The target is the iron-sulfur cluster assembly protein CyaY, from Pseudomonadota.

Target sequence: MDESEFNQKVDELLTTIEDIIDEIIEEQDLDIDFETAGGILTLQFEDSSRIIINRQTPLRQIWVATRSGGFHFAFHPENNQWREEKTGAELFAELSRHCSASAGNDVVLEV

Starting nanobody, numbered sequentially along the chain: QVQLVESGGGLVQAGGSLRLSCAASGSISRILLMGWYRQAPGKQREVVATSTRRGGTLYADSVKGRFTISRDNDKNTVDLQMNNLKPEDTADYYCRARILTSDRPYGFYWGQGTQVTVSS

The two are predicted to dock like this:
Amino acid sequence: MDESEFNQKVDELLTTIEDIIDEIIEEQDLDIDFETAGGILTLQFEDSSRIIINRQTPLRQIWVATRSGGFHFAFHPENNQWREEKTGAELFAELSRHCSASAGNDVVLEV
Amino acid sequence: QVQLVESGGGLVQAGGSLRLSCAASGSISRILLMGWYRQAPGKQREVVATSTRRGGTLYADSVKGRFTISRDNDKNTVDLQMNNLKPEDTADYYCRARILTSDRPYGFYWGQGTQVTVSS
Repeated sequence: MDESEFNQKVDELLTTIEDIIDEIIEEQDLDIDFETAGGILTLQFEDSSRIIINRQTPLRQIWVATRSGGFHFAFHPENNQWREEKTGAELFAELSRHCSASAGNDVVLEV
Repeated sequence: QVQLVESGGGLVQAGGSLRLSCAASGSISRILLMGWYRQAPGKQREVVATSTRRGGTLYADSVKGRFTISRDNDKNTVDLQMNNLKPEDTADYYCRARILTSDRPYGFYWGQGTQVTVSS
């Protein structure tokens, strides 16, 4: 995947995550703030924890930082999913788990 | 109750085009995420394209540049314009939506599907 394709795919991903989070906030009346600046998406929770989603363009990876650690995801075209390099965990499932823990409520980022 | 109904499937020659449409009806307060999924014979169901209420889109890598998802929030419809169709696009195509009803905060609903066959 070349740099241009990677950046477009990440832009689409971040936009979709933002839209889903905004829908969940409205649907569930949650206190989650989010901001995308300089291509970095930051989620801020009421308990002061953060989830940061940043691109690592030279590596063609997404870096996700949470209070429990940092995780790297690569795109797998065979199933159209972003998967963590060490475990194979799917990105939206992992974001759901971390967001739910921080929000103290079920936060499902499903596509 | 809530129903999703797909239309627009059929037989088309490779290189041709089809437009699928999905209409949601029933006791609907709001429709959030909508999308198209497909299942080819002997394969797992896979995402084709999704559209958030605000217009965010995701596409399967195999259809990007050829397929376009669009929705009409006033009509509760989502369409999939499929161009430059290939035999590997042959599948049953399903509409899926995340819908808020008066009874529940949300739920996912599936249509019954519409068949697309692309001949070489």

All structures and binding effects here are computed estimates, which only experiments could confirm.

## Design 1: Arg98Met

What happens when the binder's CDR3 trades a positive charge for a neutral, flexible side chain with Arg98Met?

Result: It ranks lower than the starting nanobody, which remains the template for further swaps. Neither settles into a reliable pose on CyaY, so contacts cannot explain the difference.

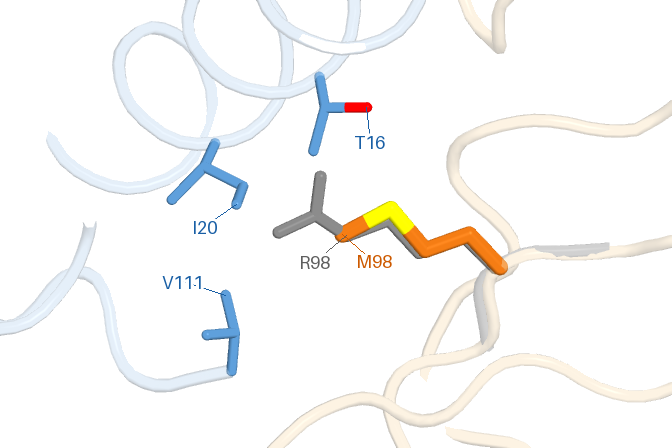
Arg98Met near target Thr16, Ile20 and Val111, with the old binder overlaid on the new pose (old side chain gray, new orange, target blue). Throughout, dashed lines are the polar contacts of just the one model drawn; the text goes by what most predictions agree on, which may be fewer bonds.

## Design 2: Arg54His and Tyr106Arg

How does the binder fare when Arg54His removes an arginine from CDR2 and Tyr106Arg adds one to CDR3?

Result: The pair is expected to hurt binding. Placement is still uncertain, and the two effects cannot be separated.

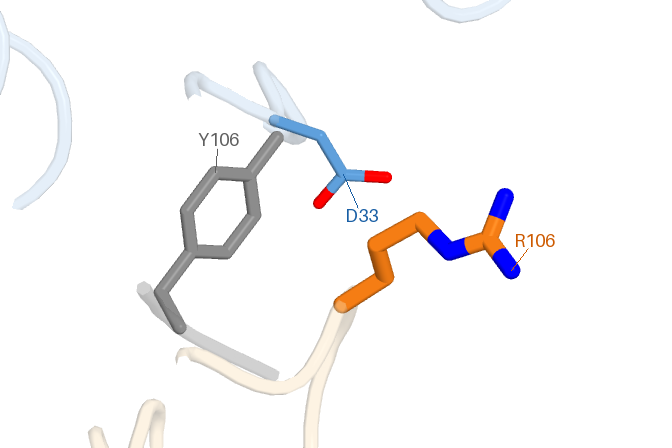
Tyr106Arg near target Asp33, with the old binder overlaid on the new pose.

## Design 3: Gly56Ser

What does a small polar side chain do in CDR2, through Gly56Ser?

Result: This is a poorer predicted binder. Serine restricts the backbone more than glycine, but without a dependable pose the cause stays open.

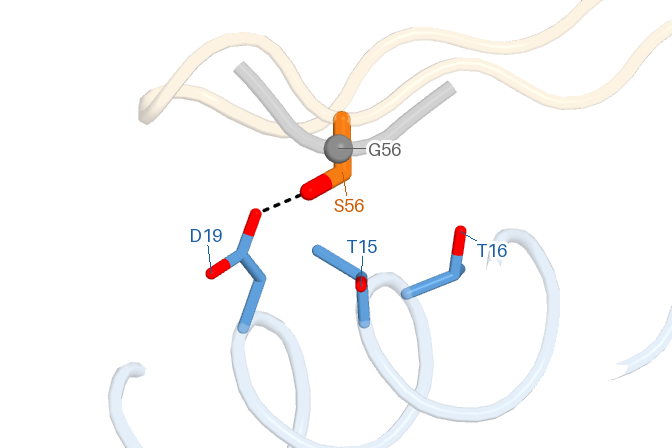
Gly56Ser with target Thr15, Thr16 and Asp19.

## Design 4: Thr52Pro

How does CDR2 respond to the rigid ring of Thr52Pro?

Result: The swap is expected to reduce affinity. Proline removes both a hydroxyl and a backbone hydrogen-bond donor, though neither version is placed well enough to tie this to a contact.

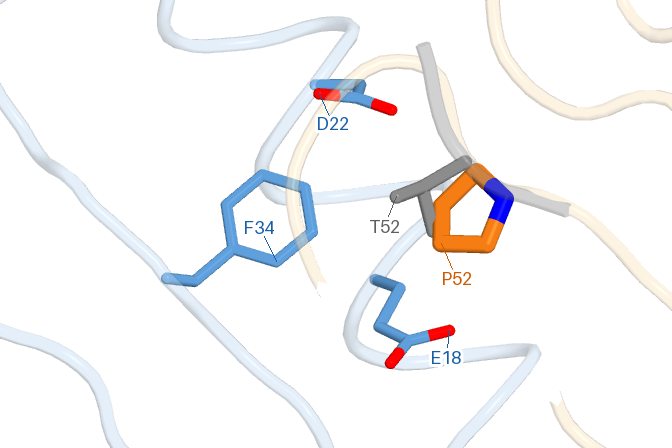
Thr52Pro near target Glu18, Asp22 and Phe34, with the old binder overlaid on the new pose.

## Design 5: Leu33Asp

What if Leu33Asp replaces a hydrophobic CDR1 residue with an acid?

Result: The design ranks lower. CyaY is rich in acidic residues, so repulsion is plausible, but there is no trustworthy pose to check.

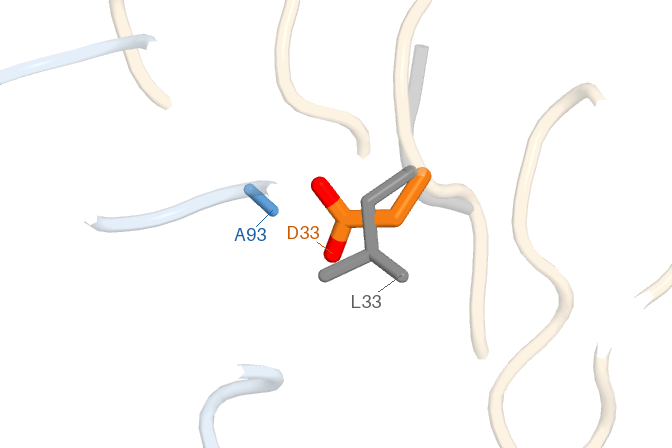
Leu33Asp near target Ala93, with the old binder overlaid on the new pose.

## Design 6: Arg98Tyr

How does an aromatic ring compare with arginine in CDR3, as in Arg98Tyr?

Result: It makes a poorer predicted binder, again with no settled pose. Methionine and tyrosine both fall short here, suggesting that the positive charge matters.

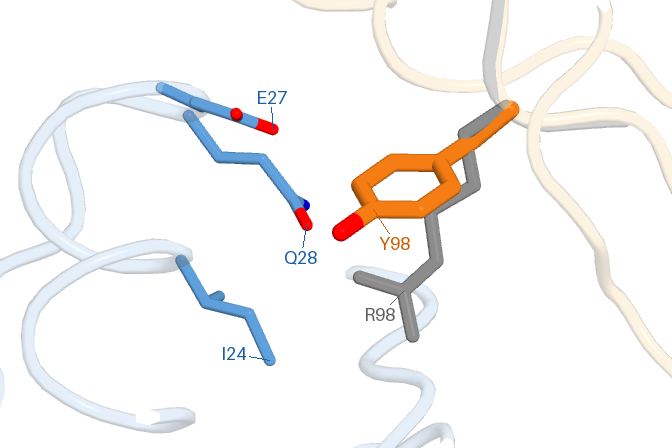
Arg98Tyr near target Ile24, Glu27 and Gln28, with the old binder overlaid on the new pose.

## Design 7: Arg54His and Phe108Val

What comes of pairing Arg54His in CDR2 with the smaller side chain of Phe108Val in CDR3?

Result: Together they are expected to hurt binding. The pose remains unresolved and neither swap can be singled out, so the starting nanobody is still the template.

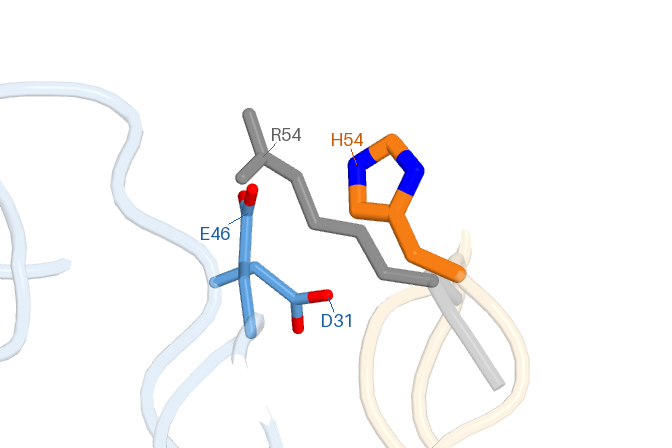
Arg54His near target Asp31 and Glu46, with the old binder overlaid on the new pose.

## Design 8: Leu32Phe

What changes when Leu32Phe puts a larger, flat side chain in CDR1?

Result: The design ranks higher and becomes the template. A well-defined pose now emerges, with the binder's Phe32 lying against Glu23 and Glu27, one helical turn apart on the target. Glutamates have nonpolar stems beneath their charged tips, and a broad ring may cover these better than leucine does.

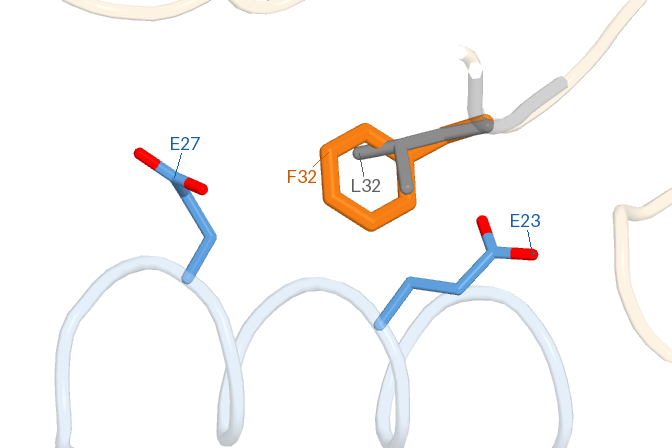
Leu32Phe with target Glu23 and Glu27.

## Design 9: Phe32Tyr and Arg54Gly

What happens if Phe32Tyr adds a hydroxyl to that ring while Arg54Gly removes a CDR2 side chain?

Result: The design ranks far lower, and its pose becomes uncertain. In the template, the binder's Arg54 rests against target Asp19 and Asp22 and forms a salt bridge with the latter. Glycine can do neither, a plausible cause, although the tyrosine may also contribute.

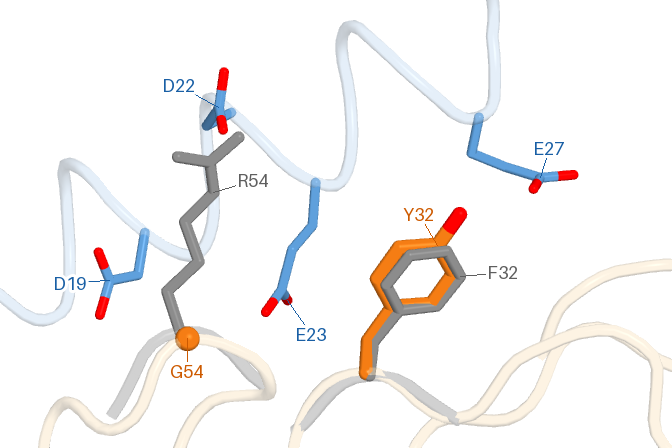
Phe32Tyr and Arg54Gly overlaid on the earlier pose, with target Asp19, Asp22, Glu23 and Glu27.

## Design 10: Arg54Gly and Leu58Ile

How does Arg54Gly fare alongside Leu58Ile, which shifts a side-chain branch elsewhere in CDR2?

Result: Affinity is expected to drop sharply. No clear pose survives, leaving no sign of the binder's Arg54 salt bridge or its Leu58 contacts with target Glu12 and Thr16. Sharing Arg54Gly with the previous design makes that swap a suspect, but does not isolate it.

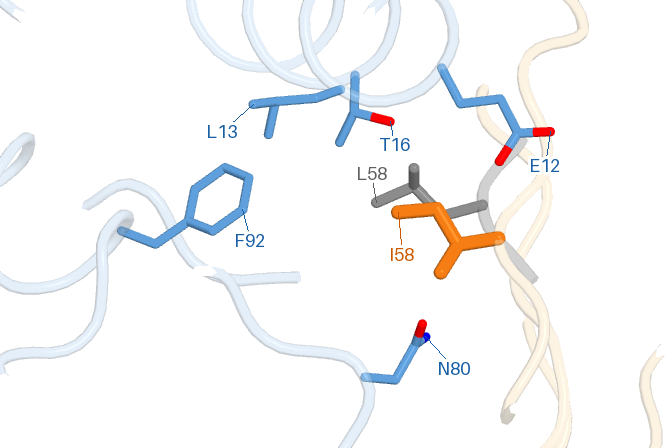
Leu58Ile with target Glu12, Leu13, Thr16, Asn80 and Phe92.

## Design 11: Tyr106Ser

What does CDR3 make of Tyr106Ser, which keeps a hydroxyl but drops the ring?

Result: This is a much better predicted binder, and the new template. The binder's Tyr106 simply leaned on target Glu27, whereas Ser106 hydrogen-bonds to it through both side chain and backbone. The binder's Arg98 also gains a salt bridge with target Glu23, while losing a hydrogen bond to the backbone of target Val108. The smaller residue probably lets the loop bring its polar groups closer to the acidic helix.

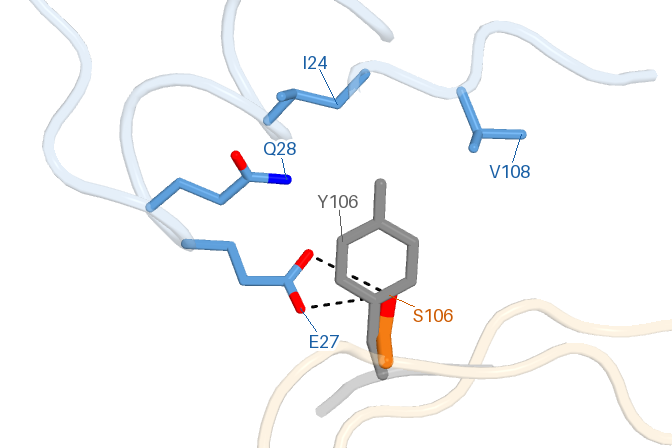
Tyr106Ser with target Ile24, Glu27, Gln28 and Val108.

## Design 12: Gly55Ala

What difference does one methyl group make in CDR2, with Gly55Ala?

Result: The design ranks much lower. Glycine and alanine both only graze target Asp19, but elsewhere the binder's Arg54 loses contact with Asp19, and its Leu100 with target Glu27. The loop may need a backbone shape that glycine adopts more easily.

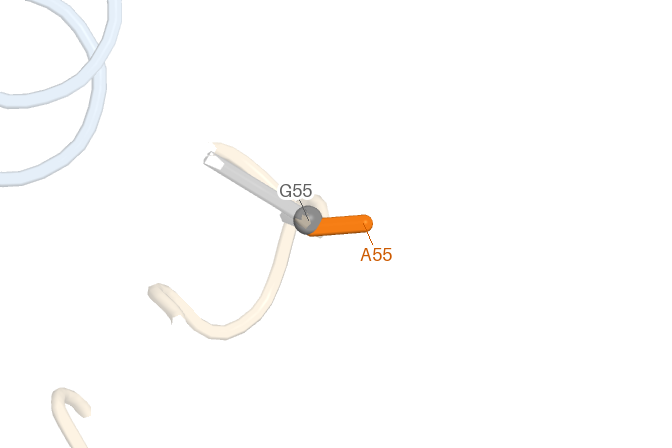
Close-up of Gly55Ala, with no target residue near enough to draw.

## Design 13: Arg54His

What does Arg54His do on its own in CDR2?

Result: It is expected to reduce affinity greatly, and the pose is no longer reliable. Histidine is shorter and mostly uncharged at neutral pH, so it probably cannot replace the salt bridge to target Asp22. Every design that gives up this arginine has ranked lower, and here the effect is isolated.

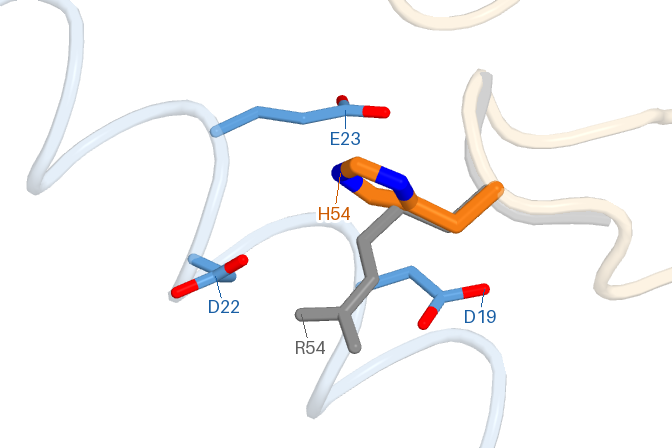
Arg54His overlaid on the earlier pose, with target Asp19, Asp22 and Glu23.

## Design 14: Gly56Asn

How does an amide side chain behave in CDR2, through Gly56Asn?

Result: A far poorer predicted binder emerges. Gly56 hydrogen-bonds to target Asp19 through its backbone, while asparagine bonds through its side chain and presses against that residue.

Elsewhere, binder Phe32 gains contact with target Glu26, and binder Leu33 a backbone hydrogen bond to target Glu23. However, the binder's Arg54 stops nestling against target Asp22, and target Glu27 loses both its contact with binder Leu100 and its bond to the Ser106 backbone. Since serine also ranked lower at position 56, a side chain here may disturb how the binder sits.

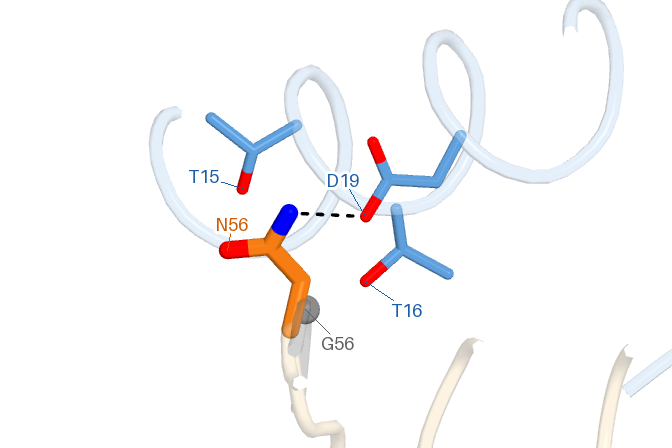
Gly56Asn with target Thr15, Thr16 and Asp19.

## Design 15: Phe108Leu

What follows when Phe108Leu makes a CDR3 side chain smaller and nonaromatic?

Result: The swap is expected to hurt binding. Phenylalanine lies against Glu110 near the target's C-terminus, which leucine hardly reaches. The binder's Arg98 picks up a salt bridge to Glu110 but gives up those to target Glu23 and Glu27, and binder Leu100 leaves Glu27. The ring may help keep CDR3 oriented toward the helix.

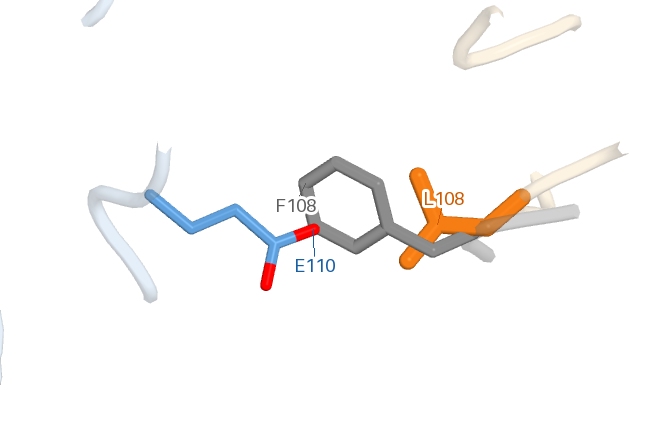
Phe108Leu with target Glu110.

## Design 16: Ile31Val and Leu33Ile

What do two conservative CDR1 swaps, Ile31Val and Leu33Ile, do together?

Result: They are expected to enhance affinity, and both enter the template. Binder position 31 has no lasting target contact before or after. Ile33 keeps leucine's contact with target Val111, and adds contact with target Ile20 and a backbone hydrogen bond to target Glu23. A better fit to this hydrophobic patch is a reasonable guess, but neither swap was tried alone.

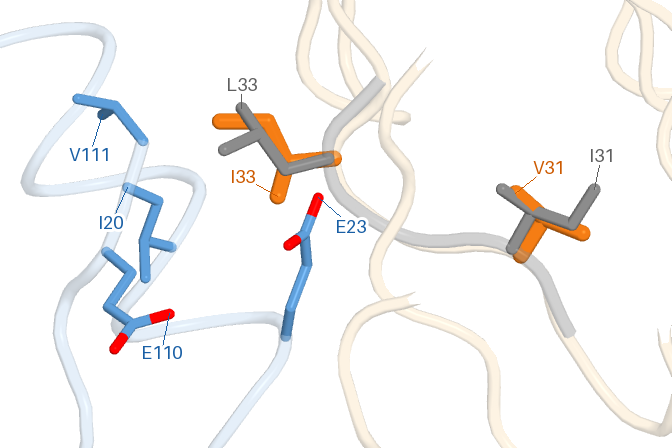
Leu33Ile and Ile31Val with target Ile20, Glu23, Glu110 and Val111.

## Design 17: Leu58Phe

What happens when Leu58Phe brings an aromatic ring into CDR2?

Result: The design ranks far lower and has no dependable pose. The binder's Leu58 sits against target Glu12 and Thr16, where a rigid ring may not fit. The earlier isoleucine variant is consistent with a preference for leucine's shape, though it carried a second swap.

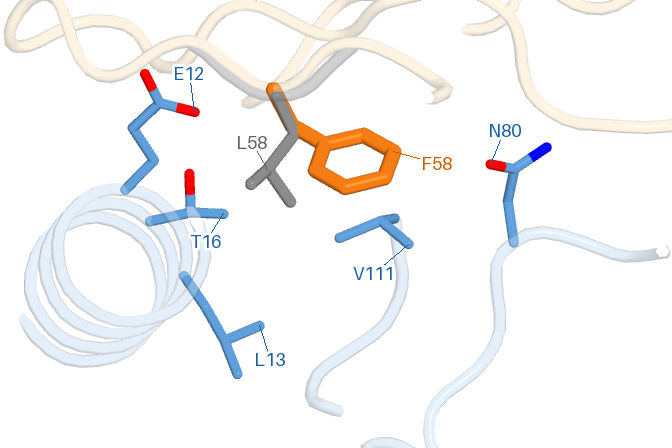
Leu58Phe overlaid on the earlier pose, with target Glu12, Leu13, Thr16, Asn80 and Val111.

## Design 18: Leu100Met

How does the unbranched side chain of Leu100Met compare in CDR3?

Result: It ranks about the same, so the template keeps leucine. Both residues rest against target Glu27, suggesting that either nonpolar shape can serve.

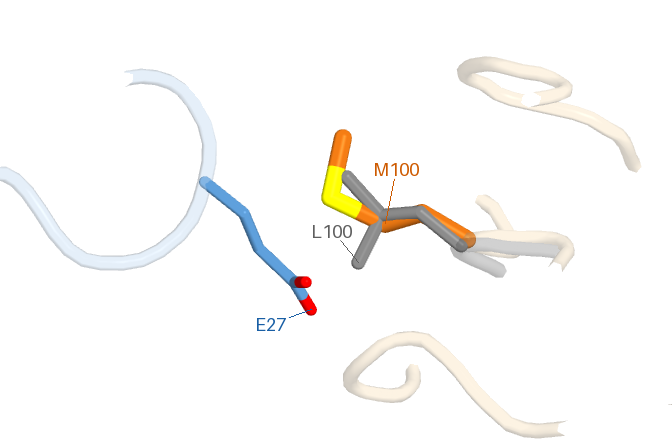
Leu100Met with target Glu27.

## Design 19: Thr52Leu

What if Thr52Leu makes a small polar CDR2 residue larger and hydrophobic?

Result: This is expected to hurt binding badly, and the pose turns uncertain. The binder's Thr52 fits against target Thr16 and Asp19 and hydrogen-bonds to the aspartate. Leucine, like proline earlier, lacks the hydroxyl, which may explain why both rank lower.

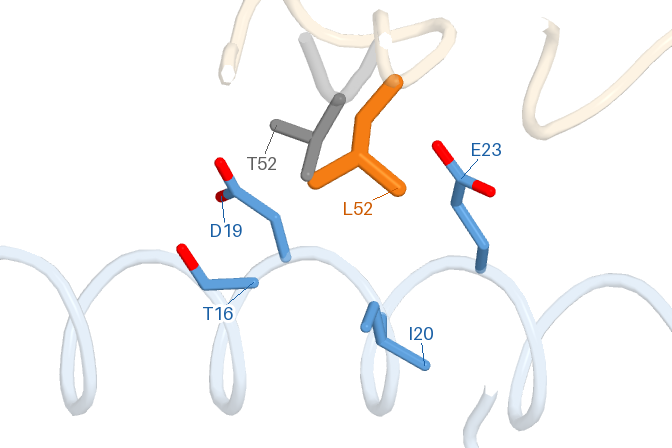
Thr52Leu with target Thr16, Asp19, Ile20 and Glu23.

## What CyaY wants from a binder

The best design is design 16, which carries Ile31Val, Leu32Phe, Leu33Ile and Tyr106Ser and ranks far higher than the start.

Final sequence: QVQLVESGGGLVQAGGSLRLSCAASGSISRVFIMGWYRQAPGKQREVVATSTRRGGTLYADSVKGRFTISRDNDKNTVDLQMNNLKPEDTADYYCRARILTSDRPSGFYWGQGTQVTVSS

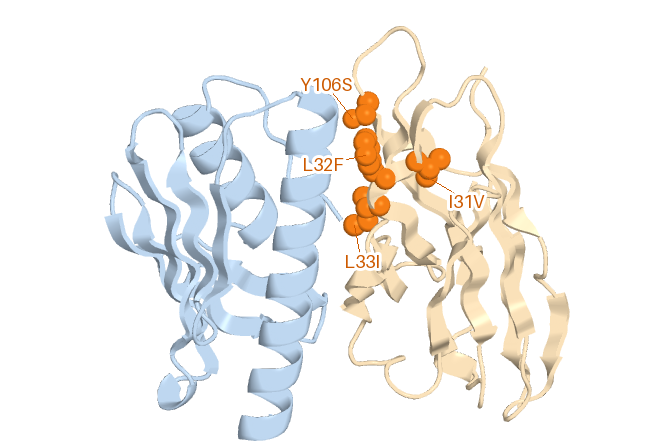
The final complex, with the target pale blue, the binder pale orange and side chains that differ from the start as orange spheres.

The predictions favor meeting the target's acidic helix with positive charges and compact hydrogen-bond donors. The binder's Arg54 pairs with target Asp22 and its Arg98 with Glu27, while binder Thr52 and the Gly56 backbone bond to target Asp19, and binder Ser106 to Glu27. Untested binder residues add further salt bridges: Arg30, Asp61, Lys64 and Arg96 pair with target Glu26, Lys9, Glu12 and Glu110, respectively.

Nonpolar contacts are favored too, with shape often mattering. The binder's Phe32 covers target Glu23 and Glu27, its Ile33 meets Ile20 and Val111, its Leu58 lies on Glu12 and Thr16, and its Phe108 on Glu110. Binder position 100 accepts leucine or methionine.

On the binder, the predictions argue against replacing Arg54 or Arg98, adding side chains at Gly55 or Gly56, losing the Thr52 hydroxyl, placing an acid at 33, putting a ring at 58 or 106, or shrinking Phe108.